User: What is the target, and where does the antibody sit on it?
Target: MVKVTVKFFAVGRDITGSDELMLELPEGTTAGEVLIQVKQRYPAFEKVAALLVAVNLDYADTATVLYDGDELAVIPPVSGG
Starting antibody Fv: VH: EVKLVESGGGLVKPGGSLKLSCAASGFNLLYYRMSWVRQTPEKRLEWVATILVDVSYLYSLDSVKGRFTFFRDNARNTLYLQMSSLRSEDTAMYFCSRGDTGSGMLYWGQGTLVTVSS VL: DVLMTQTPLSLPVGLGDQASISCRSSQSLVDKRGNRRLEWYLQKPGQSPKLLIYKASNRASGVPDRFSGSGSGTDFTLKISRVEAEDLGVYYCFQRLGKSSTFGGGTKLEIK

Here is the predicted structure of the unmutated complex.
Amino acid sequence: MVKVTVKFFAVGRDITGSDELMLELPEGTTAGEVLIQVKQRYPAFEKVAALLVAVNLDYADTATVLYDGDELAVIPPVSGG
Amino acid sequence: EVKLVESGGGLVKPGGSLKLSCAASGFNLLYYRMSWVRQTPEKRLEWVATILVDVSYLYSLDSVKGRFTFFRDNARNTLYLQMSSLRSEDTAMYFCSRGDTGSGMLYWGQGTLVTVSS
Amino acid sequence: DVLMTQTPLSLPVGLGDQASISCRSSQSLVDKRGNRRLEWYLQKPGQSPKLLIYKASNRASGVPDRFSGSGSGTDFTLKISRVEAEDLGVYYCFQRLGKSSTFGGGTKLEIK
């Protein structure tokens, strides 16, 4: 099991009611699989346009494997601003 | 063409404040990893901060935490560095840079000089 | 904090010669994904730094193939196979392993 901190921003913070969520995940879990879990837990994310992810301040694709202690940022689209 | 222009440097006394700008053109800073790097008079390079600008998610040098804050103006496509409680050790040329996904700091501005002196 | 040590501090070279610059870190720069979190930058006189190499061995776009990076763990090397006048300046290694990042002290490449 690996521990990953999922960080929420903007509308994602409003949807979840939190800045972050700690998850324990099987080894080999990807960022895309975590996004699926997040959307299942918080269905309001389905109304948000495409989400981006970053791992430890690097933008990443959904195939990126997560490791213990990683920070996964869930980045909603930003309207102007 | 990707371009970064820093401004706002100057001479300040110890304990003073200064606000630096990093104006971006040719790309939207909200989608890139941005960094501040400074170069001392001795030509040493020192990383200051790396920021995902769209969400104010950042790592920064410990010695500047609580003294430097970072924020953006989306309408002007500009990243700001607000410096306070300045020390002589903060004297440097301040650069901003853009990192692409999976890469290092690929684009740099020309720098803006900050001098902290009595 | 990760300490980065470059050698030599100054490297006099003839045009057309091979040059080799060493960078050593106080801890391994290999992350949990196997990426070597080491970059090389060149600062030419009067200019901003320019990225040469990322992930220890990948050349940035537009960087000539006479530049090569190698190494793993704590020991890294930048080689220039045939030095040209445009290569003169100060070379810096840079680690980006964790939540803080560190430059090496620099190596000045100059004419013999």

Expert: It is the sulfur carrier subunit of molybdopterin synthase from Chlorobiales. The site includes hydrophobic Phe9, Leu57, Tyr59 and Tyr67, alongside acidic Asp58, Asp68 and Glu71. Numbering runs sequentially along each chain. All structures and outcomes here are computed, with nothing measured by assay.

User: Light-chain Arg33 touches target Tyr67, hydrogen-bonds to the Val65 backbone and forms a salt bridge with Asp70. What happens to affinity with Arg33Phe?

Expert: Predicted affinity falls sharply. No reliable pose emerges, so the cause is uncertain, but a rigid ring may fit poorly beside these polar groups.

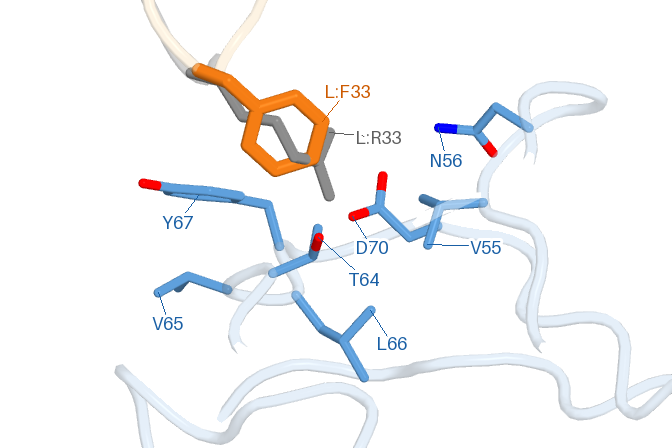
Light-chain Arg33Phe near target Val65, Tyr67 and Asp70, with the old side chain gray, the new one orange and target residues blue. The close-ups each come from a single predicted structure, whose polar contacts are dashed; only those that persist from model to model count as bonds in the text.

User: Heavy-chain Ser56 and light-chain Asn35 make no lasting target contact. With Ser56Leu/Asn35Ile, would binding suffer?

Expert: No, predicted binding improves, and this becomes the parent. Neither new residue engages the target. Heavy-chain Asp54 takes over contact with target Val78 from heavy-chain Leu30, which also loses its hydrogen bond to target Tyr59. These contacts don't explain the gain.

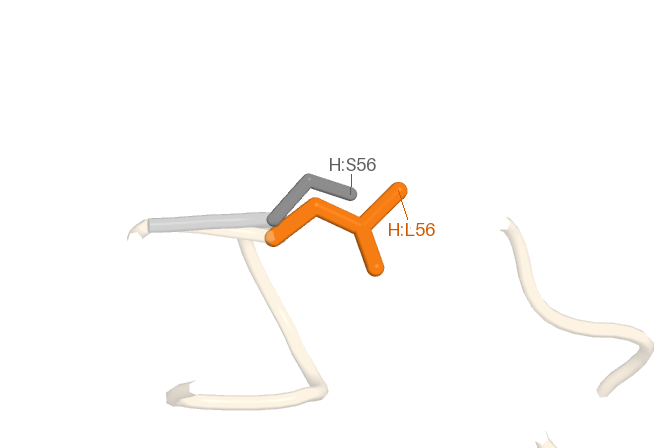
Heavy-chain Ser56Leu, with no target residue near enough to draw.

User: Heavy-chain Gly102 grazes target Asp58, and light-chain Lys99 forms a salt bridge with target Glu71. After Gly102Asp/Lys99Ser, how well does the antibody bind?

Expert: Probably less well, by prediction. Neither replacement holds a contact. Losing the salt bridge could hurt, as could adding negative charge near an acidic patch.

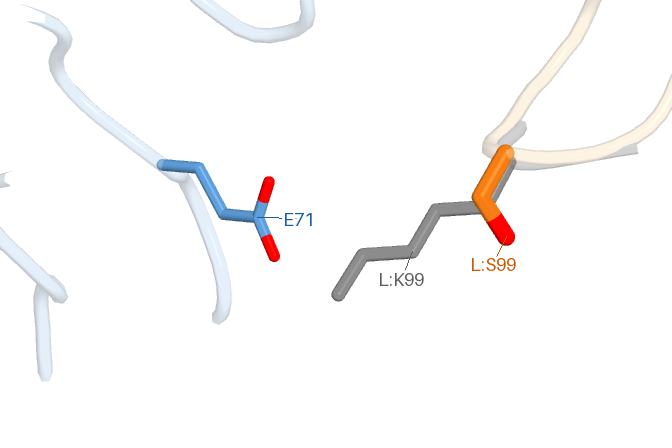
Light-chain Lys99Ser beside target Glu71.

User: Heavy-chain Leu52 rests against target Leu57 and Tyr59. Does heavy-chain Leu52Phe/Gly102Ser make the association less stable?

Expert: Yes, the modelled association is much less stable. Phe52 additionally reaches target Ala54 and Ile75, while Ser102 holds no contact. Heavy-chain Val55 loses target Phe9, and heavy-chain Tyr57 loses Ala73. The ring may displace its neighbours, though the serine could also be responsible.

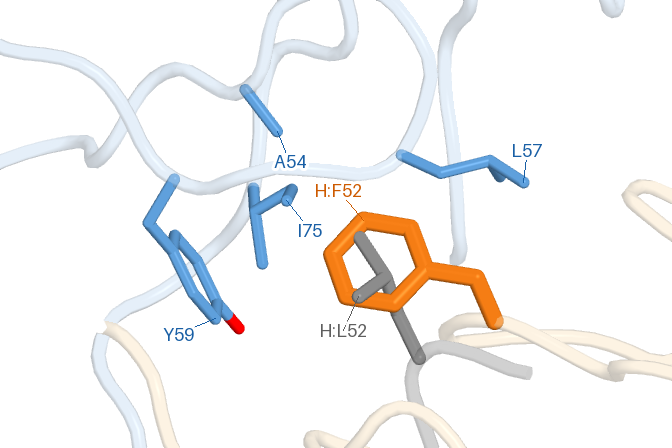
Heavy-chain Leu52Phe among target Ala54, Leu57, Tyr59 and Ile75.

User: Back to light-chain Arg33, with its contacts to target Val65, Tyr67 and Asp70. What does Arg33Gly do to affinity?

Expert: Predicted affinity rises, and the substitution is carried forward. Glycine only brushes Tyr67, but neighbouring light-chain Lys32 gains a salt bridge with target Asp68. Given the phenylalanine result, this loop may settle better without a bulky side chain here.

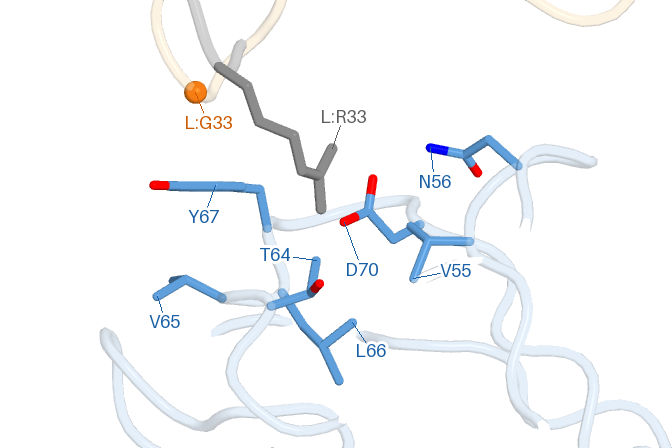
Light-chain Arg33Gly near target Val65, Tyr67 and Asp70.

User: Heavy-chain Tyr57 lies against target Lys7, Phe9, Leu57 and Ala73 and hydrogen-bonds to Glu71. Would binding suffer with Tyr57Lys?

Expert: Yes, predicted binding suffers badly, so the parent stays. Lysine finds no stable contact, even with Glu71 nearby, and the pose shifts. A flexible, charged side chain probably cannot replace a ring on this largely hydrophobic surface.

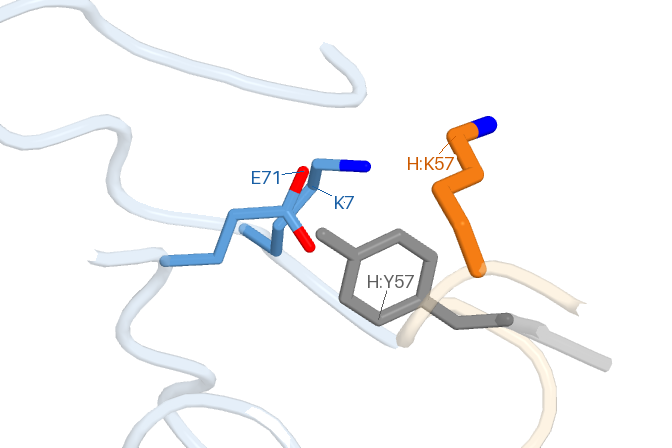
Heavy-chain Tyr57Lys near target Lys7 and Glu71, with the old binder laid onto the new pose.

User: Heavy-chain Tyr31 just reaches target Tyr59, and heavy-chain Leu58 just reaches target Leu57. How well does Tyr31Gly/Leu58Met bind?

Expert: It is expected to bind less well. Gly31 skims target Leu52 and Tyr59, and Met58 makes no lasting contact. The pose moves, separating heavy-chain Val55 from target Phe9 and Ile75. The old residues may support the loops, but their effects aren't separated.

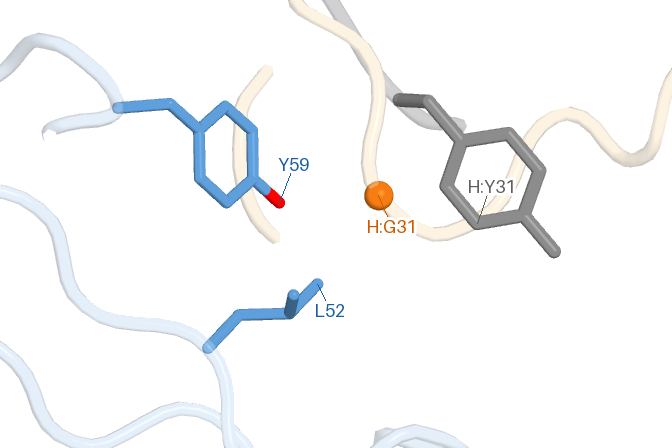
Heavy-chain Tyr31Gly near target Leu52 and Tyr59.

User: Light-chain Lys32 touches target Tyr67 and holds Asp68 through a salt bridge and a backbone hydrogen bond. Does Lys32Gly destabilize the association?

Expert: No, computed stability is about the same, and the parent is unchanged. Only a faint contact with Tyr67 remains. The lysine's bonds may barely repay the cost of shedding water and immobilizing a long side chain.

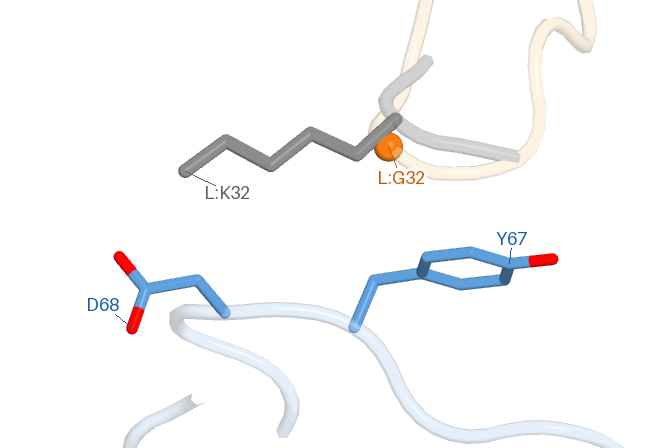
Light-chain Lys32Gly beside target Tyr67 and Asp68.

User: Light-chain Leu97 has no consistent target contact. What happens to affinity with light-chain Lys32Gly/Leu97His?

Expert: Predicted affinity holds steady, and neither substitution is kept. Gly32 again grazes target Tyr67, while His97 engages nothing, which probably explains why it adds little.

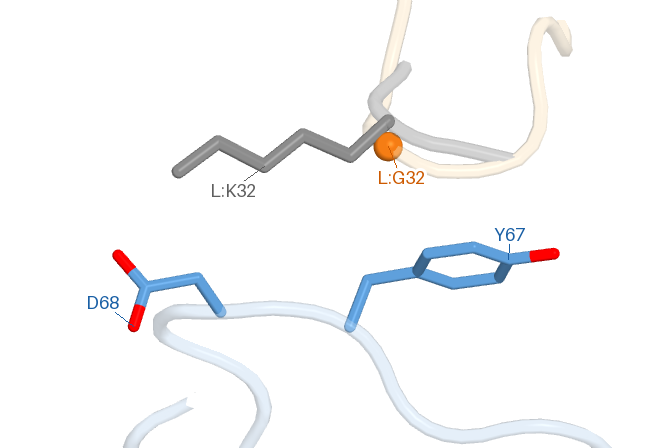
Light-chain Lys32Gly, here paired with Leu97His, beside target Tyr67 and Asp68.

User: Heavy-chain Tyr57 still covers the patch around target Phe9, and heavy-chain Leu58 grazes target Leu57. Would binding suffer with Tyr57Trp/Leu58Met?

Expert: No, modelled binding improves, giving a new parent. Tryptophan gives up the hydrogen bond to target Glu71 but lies against Lys7, Phe9, Ala54, Asn56, Leu57, Glu71 and Ala73. Met58 stays marginal. The broader ring is a plausible cause, although this trial doesn't isolate it.

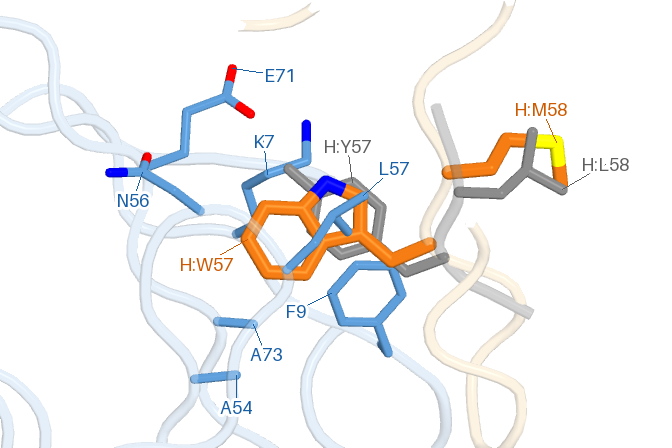
Heavy-chain Tyr57Trp/Leu58Met with target Lys7, Phe9, Ala54, Asn56, Leu57, Glu71 and Ala73.

User: Heavy-chain Trp57 now spans that patch, and light-chain Lys32 still holds target Asp68. After Trp57Tyr/Lys32Gly, how well does the antibody bind?

Expert: Probably less well, the predictions say. Tyrosine regains its bond to target Glu71 but loses Ala54 and Asn56, while Gly32 brushes Tyr67. Since Lys32Gly was neutral earlier, the smaller ring is the likelier cause.

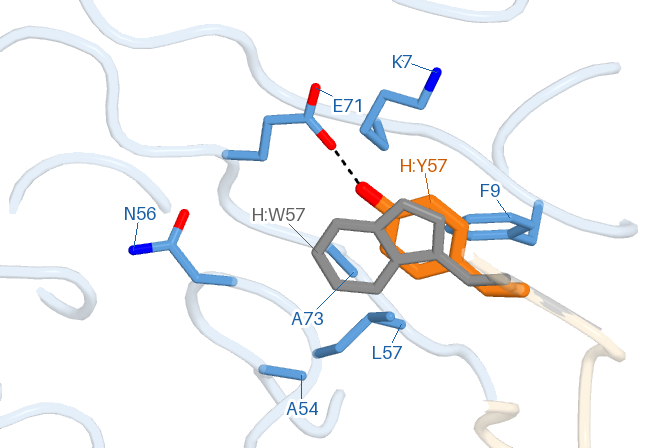
Heavy-chain Trp57Tyr among target Phe9, Ala54, Asn56, Leu57 and Glu71.

User: Near Trp57, heavy-chain Tyr59 touches target Asn56 and Leu57 and hydrogen-bonds to Glu71. Does heavy-chain Trp57Tyr/Tyr59Gln make the association less stable?

Expert: Yes, predicted stability drops greatly. The pose shifts, Tyr57 now bonds to the backbone of target Asn56 and Leu57, and Gln59 scarcely reaches Leu57. The loss exceeds that of the previous trial, suggesting that the ring at heavy-chain position 59 also helps anchor the loop.

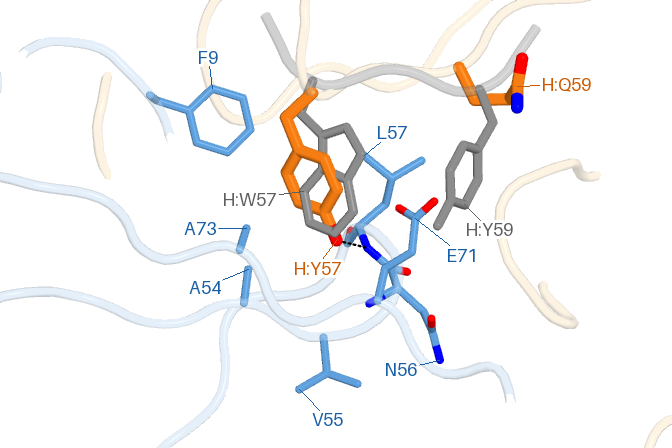
Heavy-chain Trp57Tyr/Tyr59Gln near target Phe9, Asn56, Leu57 and Glu71.

User: Light-chain Gly33 only skims target Tyr67, whereas heavy-chain Trp57 covers a broad patch. What happens to affinity with Trp57Ser/Gly33Arg?

Expert: Predicted affinity falls steeply. Serine keeps only target Phe9, and the pose changes. Arginine recovers target Val65, Tyr67 and Asp70, but light-chain Lys32 loses its salt bridge to Asp68. Earlier trials suggest both substitutions could contribute.

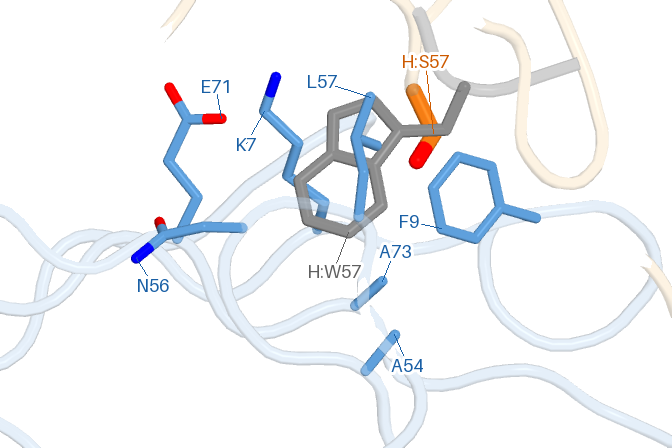
Heavy-chain Trp57Ser among target Lys7, Phe9, Leu57 and Ala73.

User: Heavy-chain Gly102 lightly touches target Asp58, and light-chain Lys32 engages target Tyr67 and Asp68. Would binding suffer with Gly102Asp/Lys32Arg?

Expert: Yes, it is predicted to suffer. Arg32 keeps Tyr67 and the backbone hydrogen bond but lacks the salt bridge, and Asp102 holds no contact. Because that bridge seemed dispensable, repulsion between Asp102 and target Asp58 is a plausible, unproven explanation.

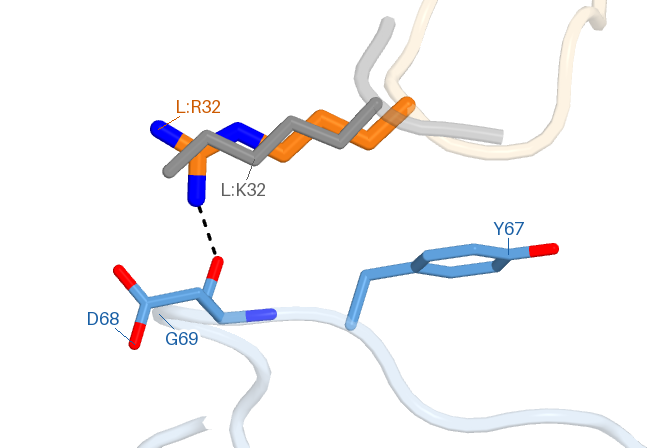
Light-chain Lys32Arg beside target Tyr67, Asp68 and Gly69.

User: How well does this parent bind after light-chain Lys32Gly alone, replacing the lysine that holds target Asp68?

Expert: Probably about as well as before, by prediction, so the parent stays. Glycine grazes target Tyr67, and heavy-chain Tyr59 gains packing against target Glu71. This neutral result points to the lost tryptophan as the cause of the decline with Trp57Tyr/Lys32Gly.

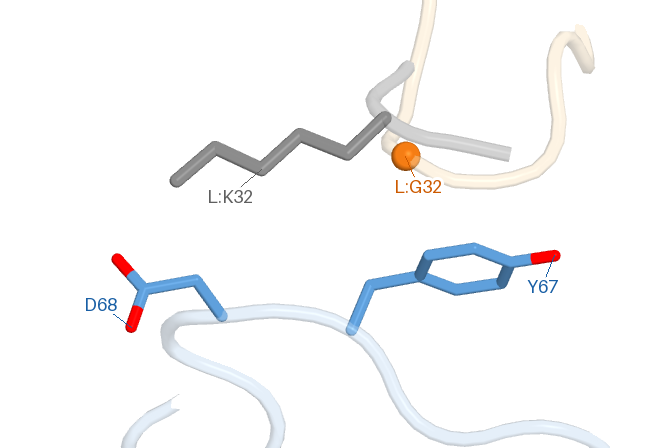
Light-chain Lys32Gly next to target Tyr67 and Asp68.

User: Which design is best overall?

Expert: The one carrying heavy-chain Ser56Leu/Tyr57Trp/Leu58Met and light-chain Arg33Gly/Asn35Ile. It has a confidently modelled interface and is predicted to bind far better than the start.
Final sequence: VH: EVKLVESGGGLVKPGGSLKLSCAASGFNLLYYRMSWVRQTPEKRLEWVATILVDVLWMYSLDSVKGRFTFFRDNARNTLYLQMSSLRSEDTAMYFCSRGDTGSGMLYWGQGTLVTVSS VL: DVLMTQTPLSLPVGLGDQASISCRSSQSLVDKGGIRRLEWYLQKPGQSPKLLIYKASNRASGVPDRFSGSGSGTDFTLKISRVEAEDLGVYYCFQRLGKSSTFGGGTKLEIK

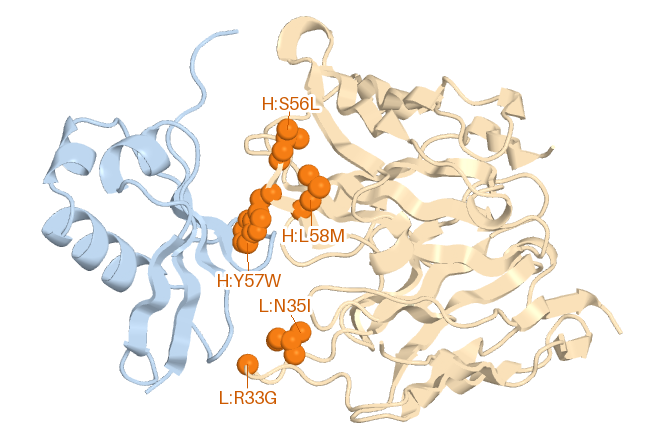
The final complex, with the target pale blue, the binder pale orange and side chains that differ from the start as orange spheres.

User: What does this target want from a binder?

Expert: The predictions favor a broad aromatic at heavy-chain position 57, with tryptophan the best tried, covering the surface around target Phe9, Leu57 and Ala73. Heavy-chain Thr50, Leu52, Val55 and Tyr59 complete the packing. Positive side chains meet the acids: heavy-chain Arg33 and light-chain Arg96 pair with target Asp58, and light-chain Lys99 with Glu71, though none is tested alone. Light-chain position 33 does best as glycine, while position 32 accepts lysine or glycine.

The predictions disfavor lysine at heavy-chain 57 and bulk at light-chain 33. From paired substitutions, they also caution against serine at heavy-chain 57, enlarging heavy-chain Leu52, and replacing heavy-chain Tyr31, Tyr59 or Gly102.